# A nanobody against a small CPxCG-related zinc finger protein

The target is a small CPxCG-related zinc finger protein, or possibly one domain of it. Its binding site spans several strands and neighbouring helices, mixing hydrophobic side chains with polar and charged ones.

Target sequence: MTTLKQRYSEYNDRLRASGIALISFECPCCSAVIETKSGVEGEKWDSMAQCPECEGLFKLFTEGSNAYGLTPSAMSA

Starting nanobody (VHH): AVQLQASGGGFVQPGGSLRLSCAASGFTISNYIMGWFRQAPGKEREFVSAISSSGDSTYYADSVKGRFTISRDNSKNTVYLQMNSLRAEDTATYYCAALDAVPPSSDDDYYYWGQGTQVTVSS

The predicted pose of the binder on its target:
């Protein structure tokens, strides 16, 4: 059985092998460092995401090479 | 080929309840974040709720928090939305979606969408 942490690692390794840049941000639930694919410069995007360490659900926002997550409470306020 | 089938919609009076189901085929939901969205005529599609791949974490829009409950049953490859205390403003077509728990960047947003099911709340 492949854990979420293993799936993150395998996916990111494939991105690195393809020469694709990764960026990092902190999980808003547990502060673990999460790596993800860099976004398109000048574009804003959001998606639901799940932390590989705590499995917490949060919303991931990307703006080019910048990323951050917000918990449901932060989104509601 | 991933397919999601949403069902369980209908006509209900204000204050009533409905339970929506979304059955997945072509993949096993155990590795996916599952979510519900809705769209009323003339409005943009609105996020309703999401549930983590394990089912341990849930996320609700403020407009439905306390009234709707998302759940999943991996043995049936199905996600549910229990809707209680329904109001006229809940009238919409409801869609389920699946997103890989390992999130892509903006270029790789992978929401797999089902056909919608109509929910109409009217006296």

Every verdict on binding comes from a computed assessment of a modelled structure, and nothing is measured. Numbering is sequential along each chain rather than by an antibody scheme. Each trial mutates the reference, meaning the best design so far, and is compared with it.

## The surface around target M48

Trial 1 makes Y59->K in CDR2, and the variant is predicted to bind more weakly. In the reference, the tyrosine lies against target M48, K59, P72 and M75. The variant has no reliable pose, but lysine plausibly covers this mostly nonpolar patch less well and brings a positive charge near the target's own lysine.

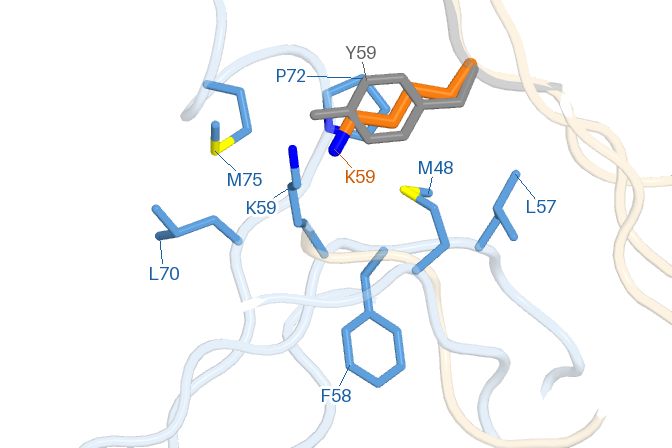
Y59->K laid onto the reference pose, with the old side chain gray, the new one orange and target residues, including M48, K59, P72 and M75, blue. Only one of the repeated predictions is pictured each time, with dashes for its possible hydrogen bonds; the text counts only contacts that most of the models share.

Trial 2 combines I33->R in CDR1 with Y111->N in CDR3, leaving a design far less likely to bind, by the model. Binder I33 sits among target M48, A49, Q50 and L57, while binder Y111 hydrogen-bonds to the backbone of that methionine. A long, charged arginine may fit poorly there, but the variant cannot be placed with confidence, and neither mutation is tested alone.

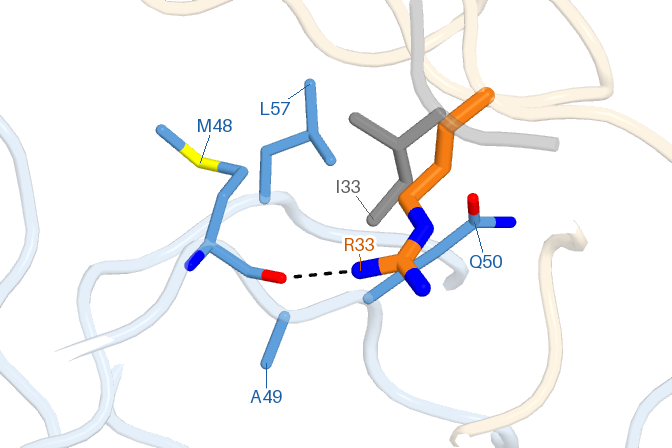
I33->R beside target M48, A49, Q50 and L57.

## CDR3 and CDR2 along the strands

Trial 3 introduces S57->F, L99->K, P103->I and S106->P, which together are predicted to bind more tightly and form the new reference. Binder position 57 moves from target L57 to E55 and G56. Position 99 exchanges packing against target M48 for a hydrogen bond to its backbone. Position 103 leaves target Y8, A49 and L60 for Y11, and position 106 keeps target W45 while adding T62.

Elsewhere, binder N31 loses its backbone hydrogen bond to target R7, and binder Y59 loses touch with target M75. The broader ring at 57 or a stiffer loop at 106 may outweigh these losses, though no single mutation can take the credit.

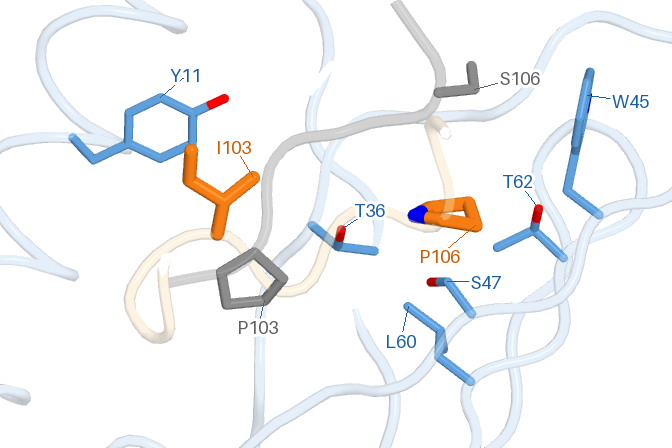
S106->P and P103->I near target Y11, W45, L60 and T62, with the old binder laid onto the new pose.

In trial 4, P104->N leaves predicted binding about the same and is not kept. The backbone hydrogen bond and packing with target T36 persist, while contact with target Y8 gives way to I34, apparently an even exchange.

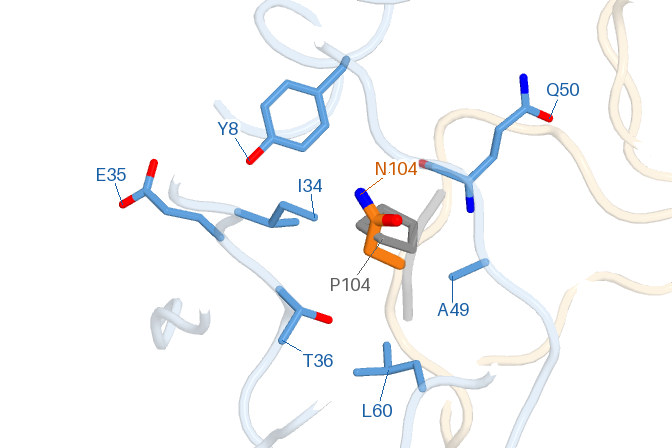
P104->N among target Y8, I34, T36 and L60.

Trial 5 tests S53->T in CDR2, again with no appreciable change in predicted binding, so the reference stands. Serine hydrogen-bonds to target Q50 through both backbone and side chain. Threonine keeps only the backbone bond, suggesting that the side-chain bond is dispensable in this setting.

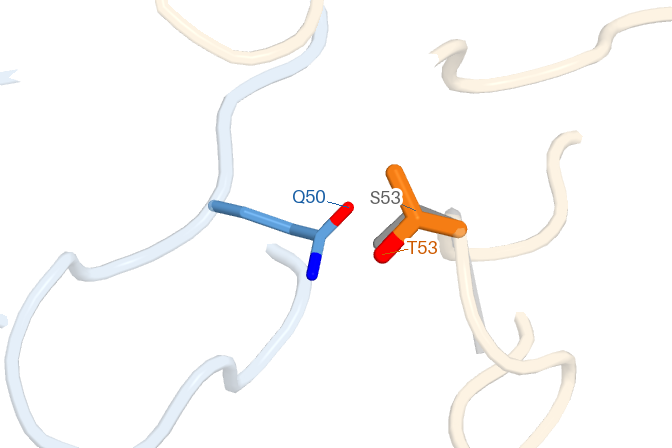
S53->T next to target Q50.

## Target L57 and the helix bearing Y11

With I33->N, A101->L, I103->V and P106->Y, the design in trial 6 is predicted to bind far more weakly. In the reference, binder I33 occupies the patch around target M48 and L57, and binder A101 only grazes target L4 and Q50. Binder I103 meets target Y11, and binder P106 meets target W45 and T62. No dependable pose emerges, so a polar asparagine in the nonpolar seat of position 33 is only one possible cause.

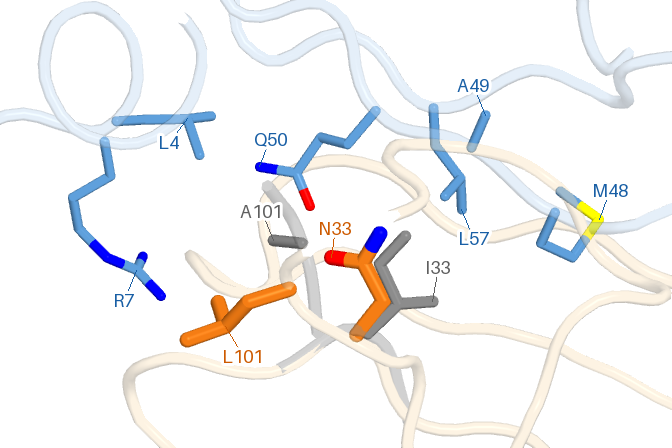
I33->N and A101->L laid onto the reference pose, near target L4, M48, Q50 and L57.

Trial 7 repeats Y59->K on the current reference, and the model again finds binding less likely. This time the contacts can be followed: the lysine retains target L57 and P72 but gives up target M48 and K59. A new hydrogen bond from binder S54 to target E55 does not appear to compensate. The same result in two backgrounds suggests that this patch prefers a flat aromatic ring to a flexible cation.

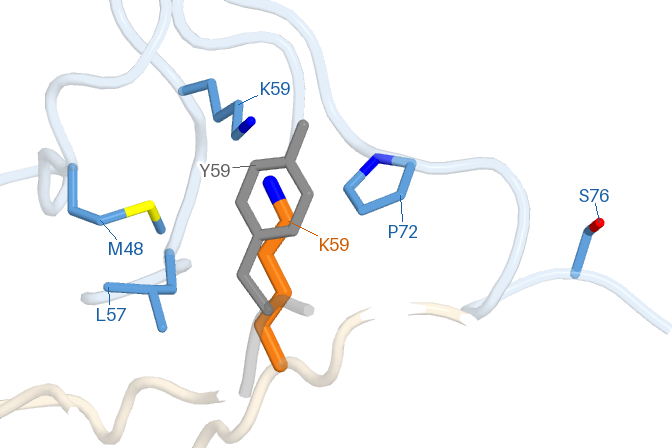
Binder Y59->K against target M48, L57, K59 and P72.

Trial 8 brings I33->A, F57->Y, I103->W and Y111->T, and predicted binding is much weaker. Alanine would shrink the side chain lying on target M48 and L57, while tryptophan would add bulk at target Y11. Tyrosine adds a hydroxyl to the ring beside target E55 and G56, and threonine replaces a residue that now only brushes target M48. Without a trustworthy pose, both a cavity and crowding remain conjecture.

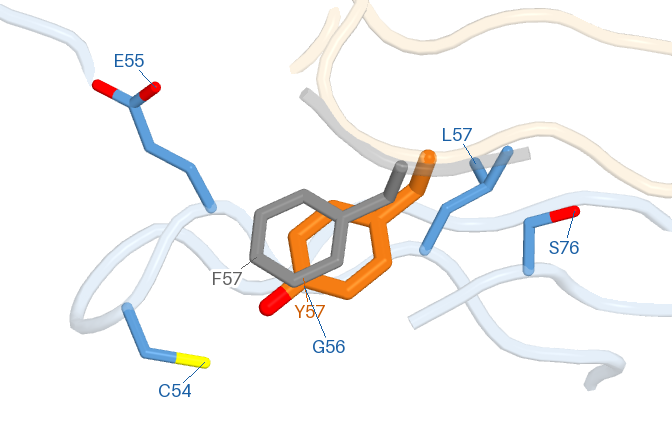
F57->Y beside target C54, E55, G56 and L57.

## Polar groups at target Q50, T36 and R7

Trial 9 pairs S53->T with P104->N, and the result is more likely to bind, by the model. It becomes the reference. Binder T53 now keeps serine's backbone and side-chain hydrogen bonds to target Q50 and also packs against it. Where proline packed on target Y8 and T36 and bonded to T36 through its backbone, binder N104 hydrogen-bonds to both and rests on target L60. Binder P106 loses target T62.

Each mutation was neutral alone on the same reference. Together they may settle the nanobody into a position where both polar side chains reach their partners.

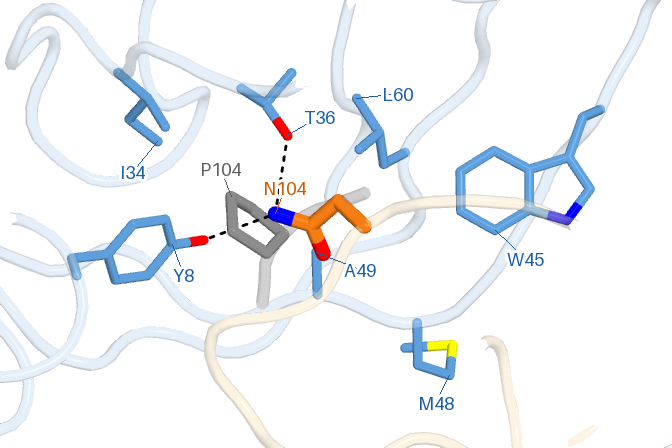
P104->N among target Y8, T36, W45 and L60.

Trial 10 applies I51->W, S52->H, T53->Y and K99->W, making binding far less likely in the model. In the reference, binder S52 and T53 sit against target Q50, binder K99 bonds to the backbone of target M48, and binder I51 scarcely reaches target L57. Every replacement is larger, so crowding is a reasonable guess, although the model settles on no clear arrangement.

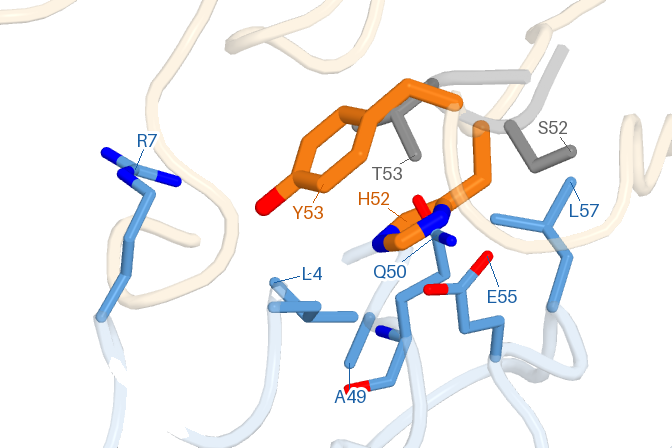
S52->H and T53->Y laid onto the reference pose, around target A49, Q50, E55 and L57.

For trial 11, T53->Y, F57->T, Y59->F and D100->R give a design predicted to bind much more weakly. The first three alter residues touching target Q50, E55 and G56, and M48 and P72, respectively. The fourth replaces the aspartate in a salt bridge to target R7 with a positive side chain. Repulsion could contribute, but the pose is uncertain and the effects cannot be separated.

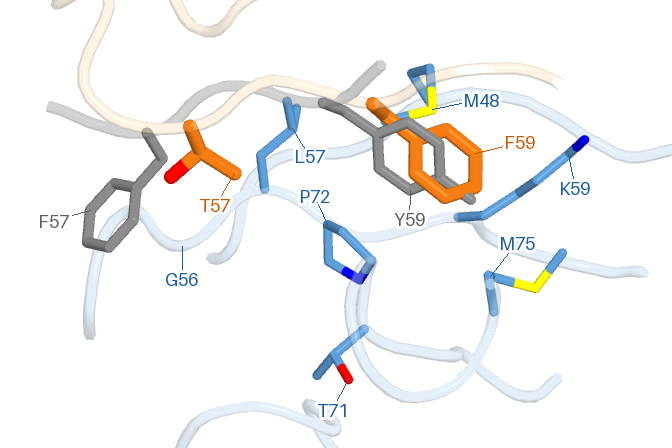
Y59->F and F57->T near target M48, G56, L57 and P72.

Trial 12 makes V102->P and N104->A, and modelled binding weakens. Proline touches target R7, Y8 and Y11 just as valine does. Alanine meets target W45 but forfeits the hydrogen bonds to target Y8 and T36 and the contact with L60. Those losses offer the more visible explanation, though proline could also strain the loop.

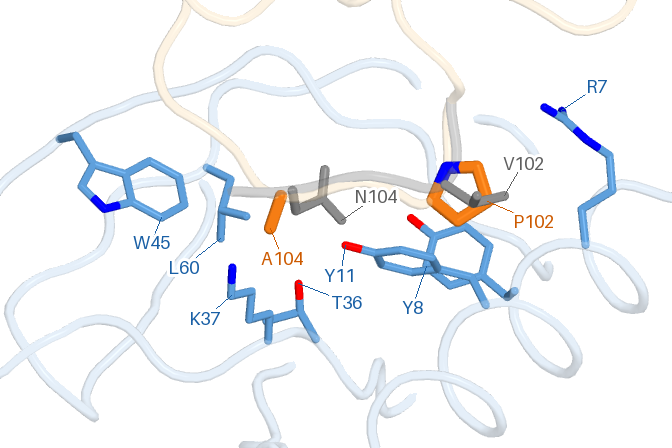
N104->A and V102->P near target R7, Y8, Y11, T36 and W45.

## The far side of CDR3 and the edge of CDR2

Trial 13 combines S105->G, D107->Y, D108->Y and Y110->T, and the design is about as likely to bind as before, by the model. None of the original residues has more than a glancing contact. Binder G105 gains a backbone hydrogen bond to target S47, and binder Y111 gains bonds to target S47 and the M48 backbone, while the other new side chains touch little or nothing. The added bonds bring no clear benefit, and the mutations are dropped.

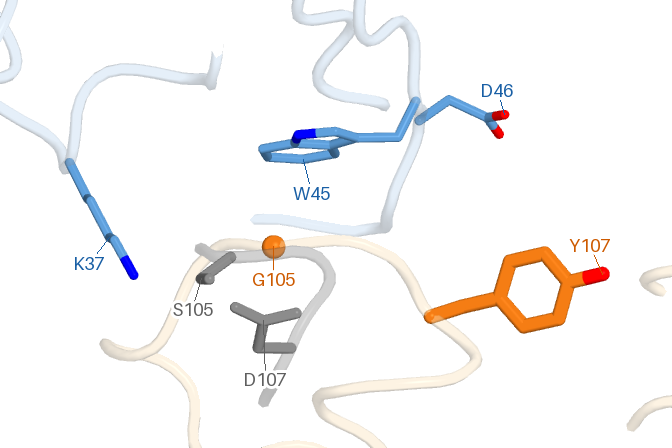
S105->G and D107->Y beside target K37, W45 and D46.

In trial 14, F57->M with D100->A lowers the modelled likelihood of binding. Methionine lies on target G56 and L57 rather than E55 and G56, and alanine abandons the salt bridge to target R7. Binder N31 picks up a hydrogen bond to that arginine, while binder S52 loses target Q50. Either the missing charge or the missing ring could account for the decline.

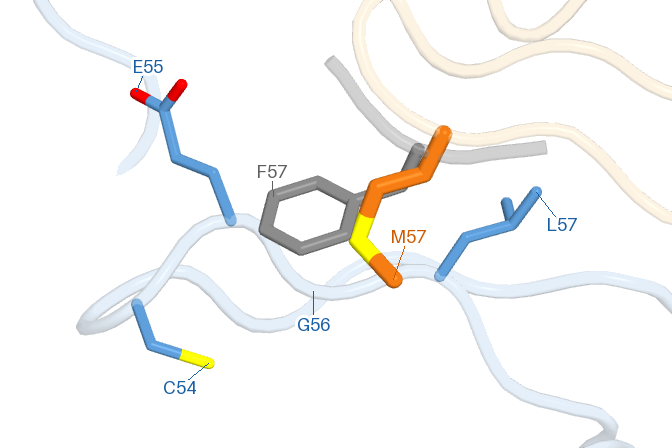
F57->M beside target C54, E55, G56 and L57.

Trial 15 makes Y110->W, and the variant is predicted to bind more tightly, becoming the reference. Tyrosine only skims target M48, whereas the larger indole packs against it. Methionine's polarizable side chain pairs well with aromatic rings, which probably explains part of the gain. Binder S105 also acquires a hydrogen bond to target K37, while binder K99 loses its bond to the target M48 backbone.

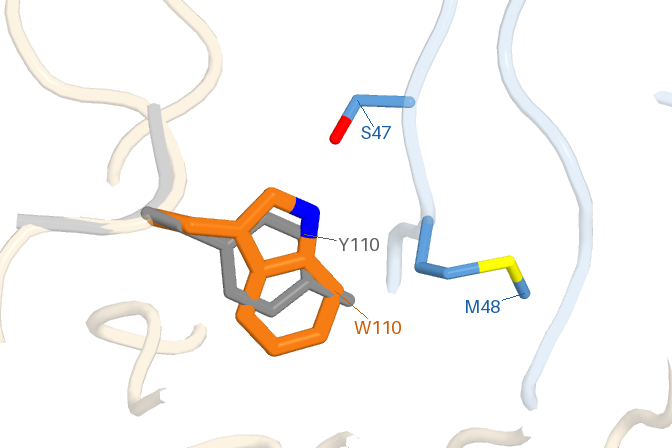
Y110->W next to target S47 and M48.

Trial 16 introduces N31->Y, T53->S, F57->S and W110->F, and the model rates the design far less likely to bind. Position 31 still touches target R7 but loses its backbone hydrogen bond. Position 53 keeps its bonds to target Q50 without the packing, and position 110 stays on target M48. Binder S57 retains target G56 and L57 but trades packing on E55 for a bond to its backbone.

Binder S54 also bonds to target E55, but binder D56 now lies near that like charge. Farther away, binder N104 loses its contacts with target Y8, T36 and W45. The cost therefore seems spread across the interface.

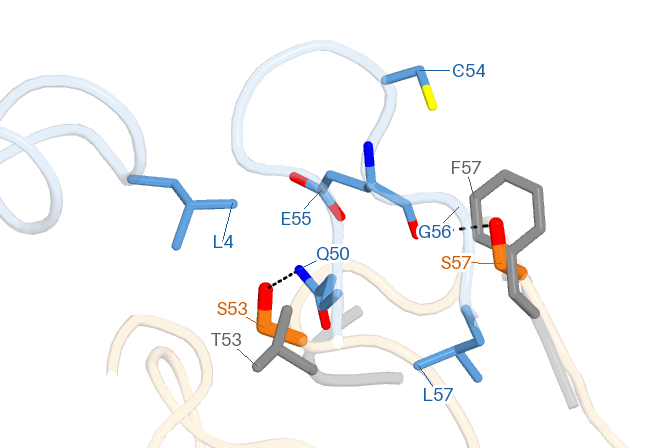
F57->S and T53->S near target Q50, E55, G56 and L57.

## The whole interface

The best design is that of trial 15, predicted to bind far more tightly than the start and with a confidently modelled interface. It carries S53->T, S57->F, L99->K, P103->I, P104->N, S106->P and Y110->W.

Final nanobody: AVQLQASGGGFVQPGGSLRLSCAASGFTISNYIMGWFRQAPGKEREFVSAISTSGDFTYYADSVKGRFTISRDNSKNTVYLQMNSLRAEDTATYYCAAKDAVINSPDDDWYYWGQGTQVTVSS

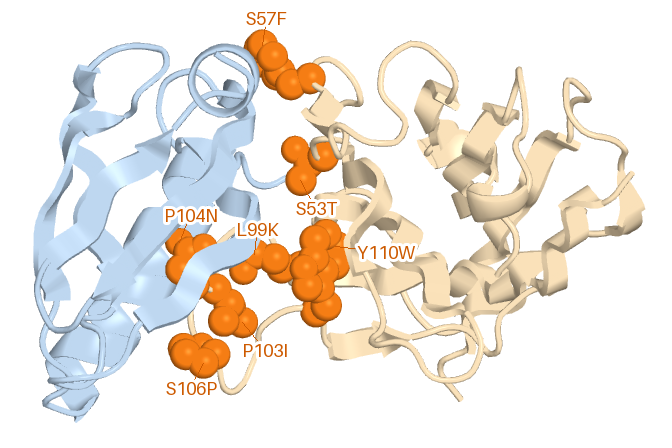
The final complex, with the target pale blue, the binder pale orange and side chains that differ from the start as orange spheres.

The predictions favor nonpolar cover for target M48, supplied by binder I33, framework F47 and the rings of Y59 and W110. Single mutations support the last two most directly. Binder F57 along target E55 to L57, V102 and I103 at target Y11, and P106 on target W45 extend the packing, though their individual contributions are not isolated.

Around this core, the model prefers compact polar partners: binder T53 for target Q50 together with binder N104 for target Y8 and T36, and an acidic residue at 100 for target R7. It disfavors lysine at binder position 59. On the less certain evidence of combined mutations, it also argues against shrinking I33 or making it polar, placing bulky rings at 52 and 53, stripping the amide from 104, and removing or reversing the charge at 100.